# A nanobody against a DUF2513 domain-containing protein

The target is a DUF2513 domain-containing protein from Eubacteriales.

Target sequence: MENNSLKNNELISGISILAVLKYAYTMEISKCLLIEPLLSYTRVLQVLKRTNSNIKSIENLIIKESIVFANFSSRYQDKLLLSVNSIILFEKLGLIKINDGKVQFTGEKFNFSNPTLGGKAKDRIAAAKRLADILMKGDASELYLSLRVEI

Starting nanobody, numbered sequentially rather than by an antibody scheme: QVQLVESGGGSVQAGGSLRLSCAASGTDLSDYTVGWFRQAPGKEREGVAALIVVLGLTYYADSVKGRFTVSLDNAKNTVYLQMNSLKPEDTALYYCAAISEFVSPDFRPSEFQYWGQGTQVTVSA

Structure prediction before any mutation:
Amino acid sequence: MENNSLKNNELISGISILAVLKYAYTMEISKCLLIEPLLSYTRVLQVLKRTNSNIKSIENLIIKESIVFANFSSRYQDKLLLSVNSIILFEKLGLIKINDGKVQFTGEKFNFSNPTLGGKAKDRIAAAKRLADILMKGDASELYLSLRVEI
Amino acid sequence: QVQLVESGGGSVQAGGSLRLSCAASGTDLSDYTVGWFRQAPGKEREGVAALIVVLGLTYYADSVKGRFTVSLDNAKNTVYLQMNSLKPEDTALYYCAAISEFVSPDFRPSEFQYWGQGTQVTVSA
């Protein structure tokens, strides 16, 4: 019972990272650590999954959802262990590879349409393309400054 | 208690096909990783195929890729190993194994907790 709950959290976060990497292929670990805290906000998730959303940068997203971003640094810290554990798990599964501070998509088959993934995973997958586009723009340091993340 | 029972072994000529079954009782395999292993006389047990059920993620040993397919029938709580284009080198005692955790792509026997008793596959030239 407790193992299933822990697996679900790590699975959802890991699927989010994997889905972003499907489009980005390679991403610095520091950028990958932003994915879970960003998508853990329901409002951010809904904005990023909509096909008619006009969000094209991290600054656009922060302005549109400015209230939820007021405490982003705290959410980043709260989600950091989960994000790290999800990366380790998905590397163990062979779905990603960590090299020289970067996370790479391996191209190993993963069924993003598997019905057992449930609605939470499907929502994260639907948001992944736009989030990948946003994160690929600019350096990791610029993203962290814009999000006001304190390390 | 998780119990695994293999069936479907037998003798076949090279180029033939067999389907092994691994029926599970005492749990629902939907949260499990299931692996197929084999051991030829005088050799170490080696991984053949694995299925991480909840993710639909499969691994295969290089020696069987393209010839063997692992699948699950949820209604029967049974994992299958479809073995096509069989070779004499495939002759072995085949085991089903399971664990309620994820495994790496090399899915070594030491990663698995529950084991069946095995079913013999013999492929004649």

Every structure here is predicted, and every binding outcome is computed from those structures rather than measured.

## CDR2 and the start of CDR3

The first round makes two swaps, I52A+S100N. In the binder's CDR2, I52 only grazes target L93, while S100 in CDR3 has a backbone hydrogen bond with target K7. The variant is predicted to engage the target far less strongly than the starting design, which remains the running best. No reliable bound pose emerges, and the effects of the two swaps cannot be separated.

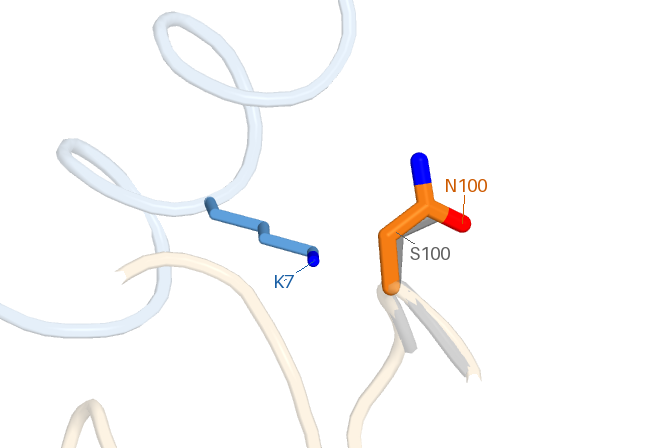
S100N near target K7, with the variant overlaid on the earlier pose (old side chain gray, new one orange, target residues blue). Dashes in these pictures mark polar contacts in a single prediction; only those that persist from model to model count as bonds in the text.

Round 2 tries L55H, at a CDR2 leucine that rests against target L11 and F110. As a result, predicted affinity decreases sharply. The variant has no convincing placement on the target. Histidine's flat, polar ring is plausibly a poor substitute for a branched aliphatic group among these hydrophobic residues.

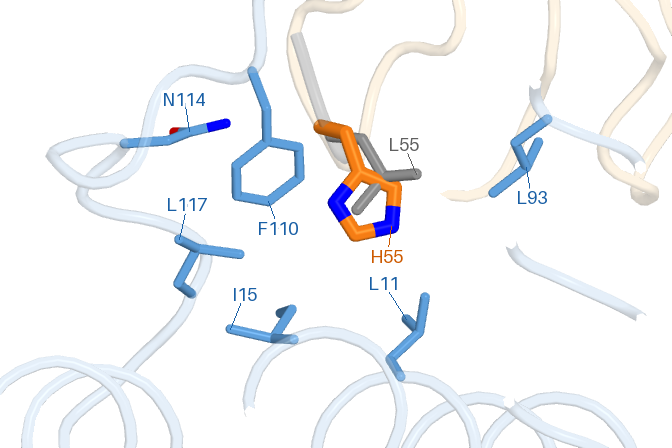
L55H overlaid on the earlier pose, among target L11, I15, L93, F110, N114 and L117.

Round 3 is V53P+E101D. Binder V53 in CDR2 brushes target N114, and E101 in CDR3 just reaches target K7. With both swaps in place, modelled binding rises, and this variant becomes the running best. P53 lightly touches target T116, while D101 forms a salt bridge with K7. The shorter acid may position its charge better, and proline may stiffen CDR2, but neither swap is tested alone.

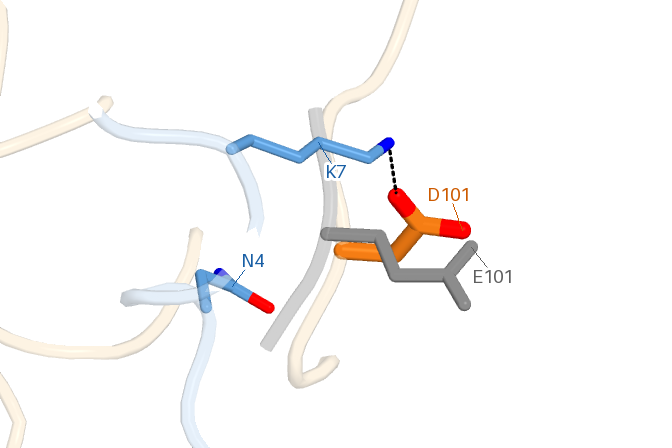
E101D beside target N4 and K7.

## CDR1

Round 4 makes V34L, at a CDR1 position with no stable target contact. Swapping in leucine is expected to leave the nanobody a stronger binder, and V34L joins the running best. L34 makes no lasting contact either, so the interface does not explain the gain. The larger side chain may improve packing beneath the binder's loops.

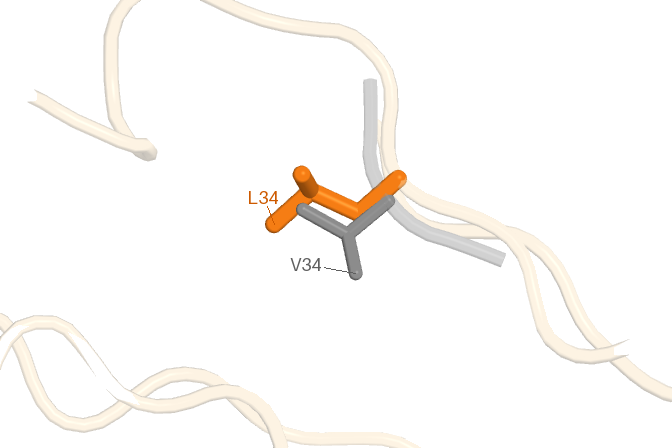
V34L, with no target residue near enough to draw.

Round 5 tries D28T, at another CDR1 residue without a regular partner on the target. In the predictions, the change seems to do essentially nothing, and the running best keeps D28. T28 likewise finds no partner, which suggests that the charge here matters little.

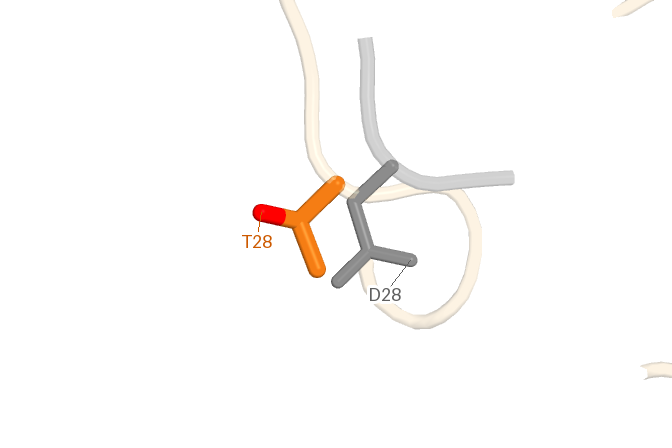
D28T, with no target residue within drawing range.

## The loops around target L11 and L93

Round 6 makes V103L in CDR3, where the valine skims target K92 and L93. The variant is predicted to engage the target far less strongly than the running best does. Leucine skims the same two residues, so the contacts leave the loss unexplained. Valine's branching close to the backbone may help to shape the loop.

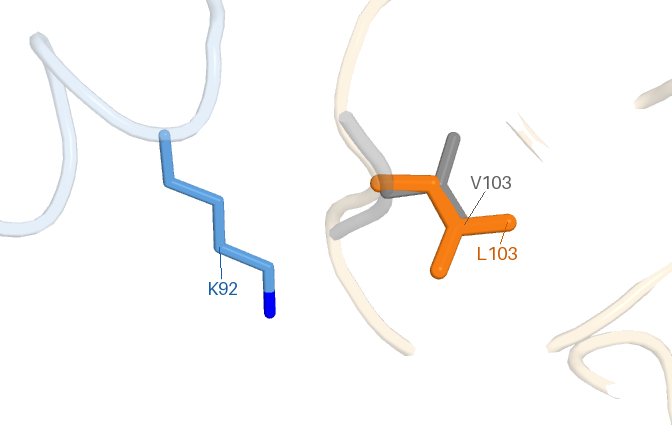
V103L next to target K92.

Round 7 tries L55F, returning to the binder leucine that lies against target L11 and F110. As a result of the swap, computed affinity decreases steeply. F55 keeps both partners and also reaches target I15, F90 and L93, but binder S104 loses its packing against target K92. As with histidine, a ring may be the wrong shape here, in this case perhaps shifting CDR3. Touching more of the target does not guarantee a better fit.

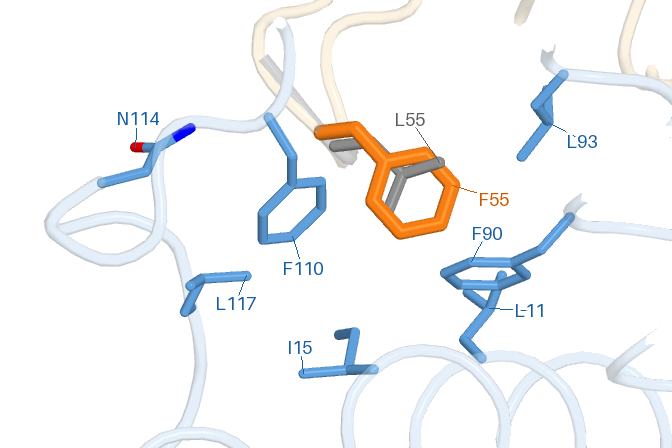
L55F among target L11, I15, F90, L93, F110, N114 and L117.

Round 8 combines D28T+Y32L in CDR1, where neither old residue holds a steady target contact. With the pair in place, predicted binding rises, and both swaps enter the running best. Neither new residue gains such a contact. Because D28T alone is neutral on the same background, Y32L probably drives the gain, by itself or together with T28. The effect is presumably indirect, perhaps through how CDR1 sits against the neighboring loops.

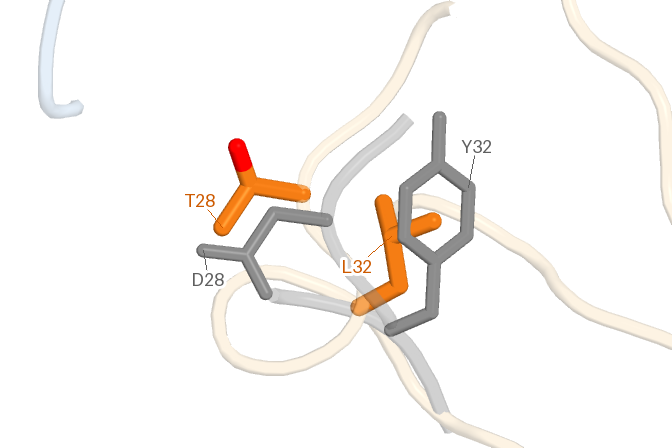
D28T+Y32L, with no target residue close enough to show.

Round 9 is L29V+F102V. Binder L29 has no persistent target contact, whereas F102 in CDR3 nestles against target L11, L89 and L93 and has a backbone hydrogen bond with target K92. Swapping in the two valines is expected to leave a much weaker binder. V102 retains L89 and L93 but loses L11 and the hydrogen bond. Elsewhere, binder L55 picks up target L93, and binder L57 picks up target F110. Valine may be too small to span this patch, although L29V could share the blame.

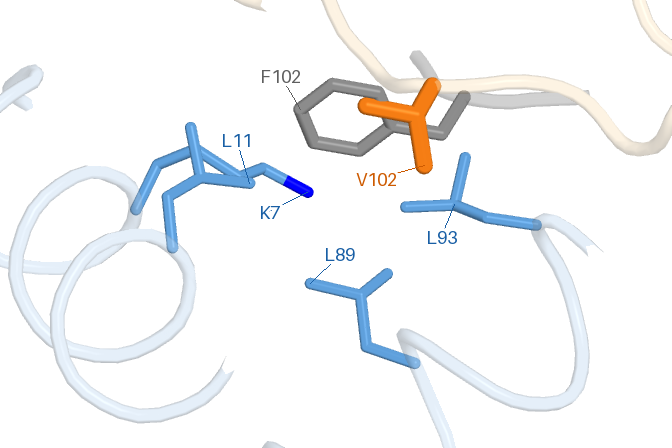
F102V with target K7, L11, L89 and L93.

Round 10 makes F102W+S104G, replacing the same phenylalanine along with a CDR3 serine that leans on target K92. The change seems to hurt modelled binding. W102 preserves the phenylalanine's contacts, but G104 only grazes target K92 and L93, and binder P105 no longer presses against L93. The bulkier ring, the more flexible glycine, or both may unseat this stretch of the loop.

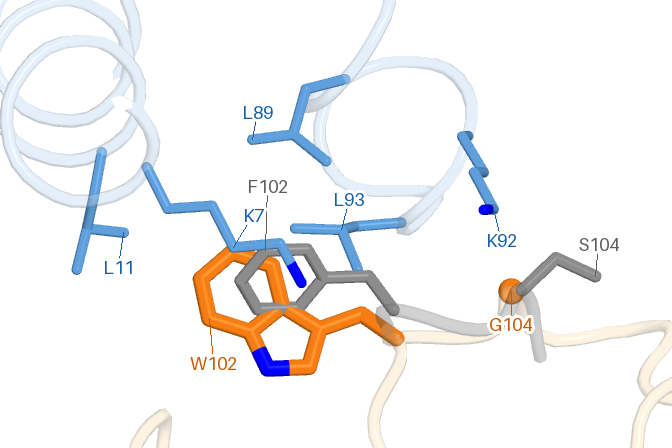
F102W+S104G with target K7, L11, L89, K92 and L93.

## The rim of the interface and the CDR2 contacts

Round 11 tries T27E, at a CDR1 threonine with no sustained target contact. The variant is predicted to engage the target much less strongly than the running best does. E27 has no sustained contact either, so the cause is unclear. A longer, charged side chain might disturb the conformation of CDR1.

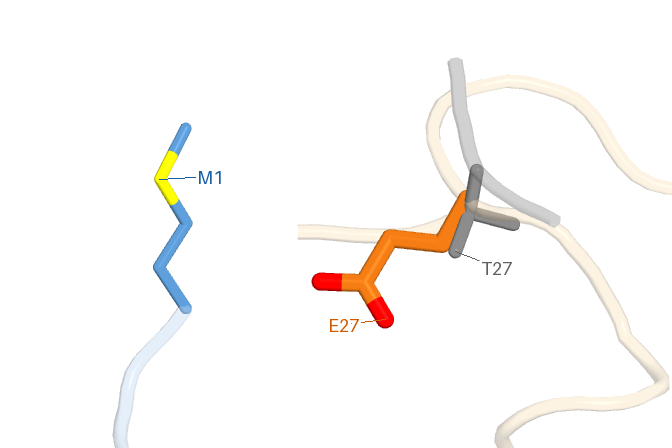
T27E near target M1.

Round 12 makes L55Y, again replacing the binder leucine that meets target L11 and F110. As a result, predicted affinity decreases greatly, and no dependable pose is found. Histidine, phenylalanine and tyrosine differ in polarity yet all fare badly here, which points to shape as the likely shared problem.

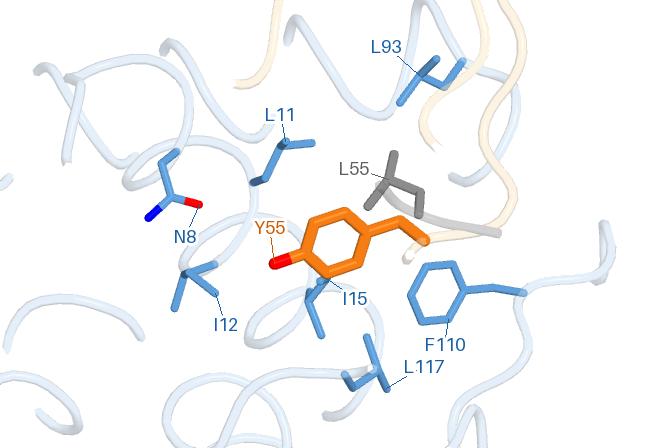
L55Y among target N8, L11, I12, I15, L93, F110 and L117.

Round 13 is D31W+D101Q. Binder D31 brushes target M1, and D101, despite its earlier salt bridge, only lightly touches target K7 in the running best. With these swaps in place, computed binding falls a long way. W31 makes a backbone hydrogen bond with target N4, while Q101 grazes target N3 instead of K7. Losing negative charge near the lysine may be costly, as may the bulk of tryptophan, but the round cannot distinguish them.

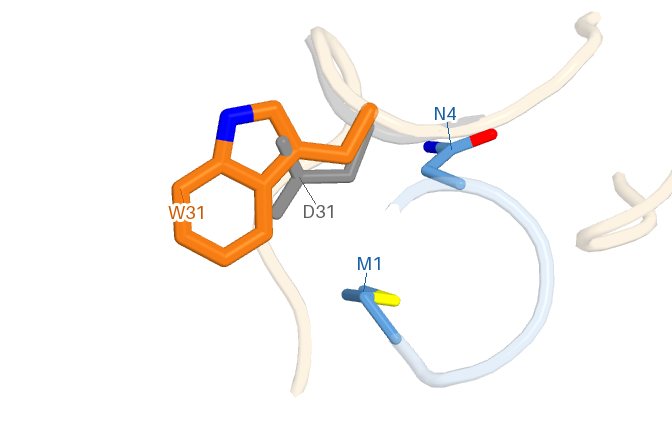
D31W beside target M1 and N4.

Round 14 makes V54Y+G56V in CDR2. Binder V54 sits against target L11, and G56 is in marginal contact with target N114. Swapping in the larger pair is expected to leave a far weaker binder. The variant lacks a trustworthy pose, so its contacts are unknown. Tyrosine may crowd the interface, or the loop may need a backbone geometry that glycine adopts more readily than valine.

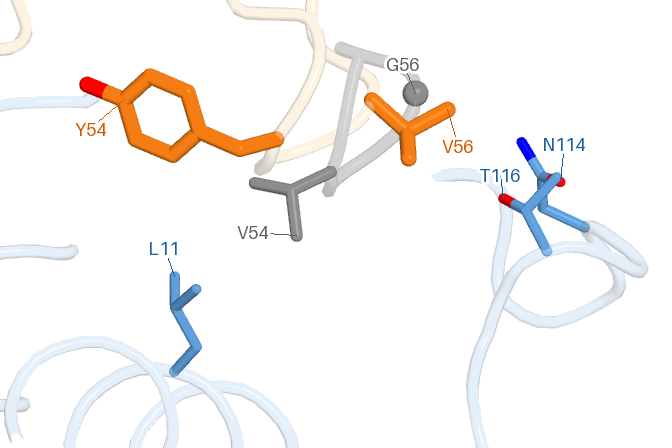
V54Y+G56V with target L11, N114 and T116.

Round 15 tries T27N+L57Y. Binder T27 has no steady partner, while L57 in CDR2 lies against target L93 and L95. The change seems to hurt predicted binding badly, and no credible pose results. Tyrosine may be too large or polar for the two target leucines. However, T27E alone is also damaging, so T27N cannot be assumed harmless.

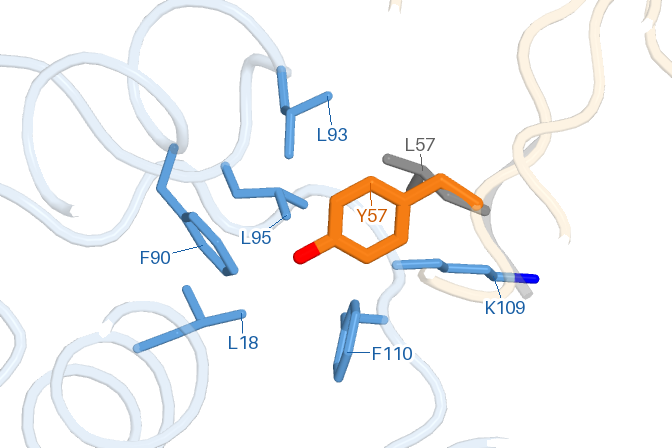
L57Y overlaid on the earlier pose, among target L18, F90, L93, L95, K109 and F110.

## The whole interface

The best design overall comes from round 8 and carries D28T+Y32L+V34L+V53P+E101D. It is predicted to bind far better than the starting nanobody, and its interface is modelled with confidence.

Final sequence: QVQLVESGGGSVQAGGSLRLSCAASGTTLSDLTLGWFRQAPGKEREGVAALIPVLGLTYYADSVKGRFTVSLDNAKNTVYLQMNSLKPEDTALYYCAAISDFVSPDFRPSEFQYWGQGTQVTVSA

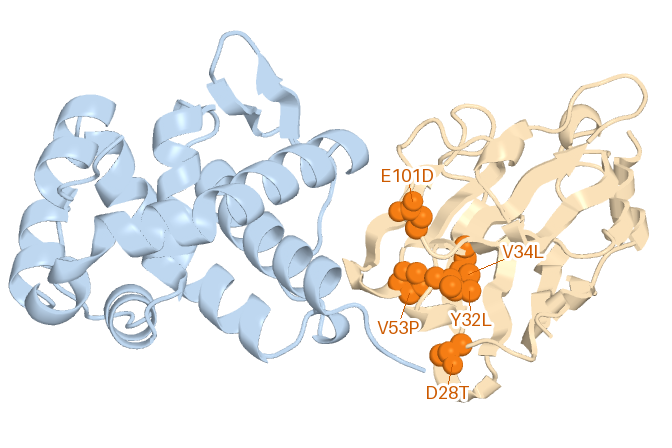
The final complex, with the target pale blue, the binder pale orange and side chains that differ from the start as orange spheres.

The predictions favor a binder that covers the target's hydrophobic patch with closely fitted side chains. In CDR2, this means branched aliphatic residues: V54 on target L11, L55 on target L11 and F110, and L57 on target L93 and L95. In CDR3, it means phenylalanine at 102 across target L11, L89 and L93, with the small S104 against target K92 and P105 against target L93 and G94.

Hydrogen bonds complete the modelled interface. Binder Y59 bonds to the backbone of target L93, and backbone hydrogen bonds link binder S100 to target K7 and binder F102 to target K92. Around this core, the predictions favor the binder's P53 and D101 as a pair, and leucines at 32 and 34, which seem to act indirectly.

They disfavor rings at binder position 55, leucine at 103 and glutamate at 27. On the less certain evidence of paired swaps, they also discourage resizing F102, enlarging V54, G56 or L57, and removing the acids at 31 and 101. Every predicted gain comes from keeping the main contact residues and adjusting the positions around them.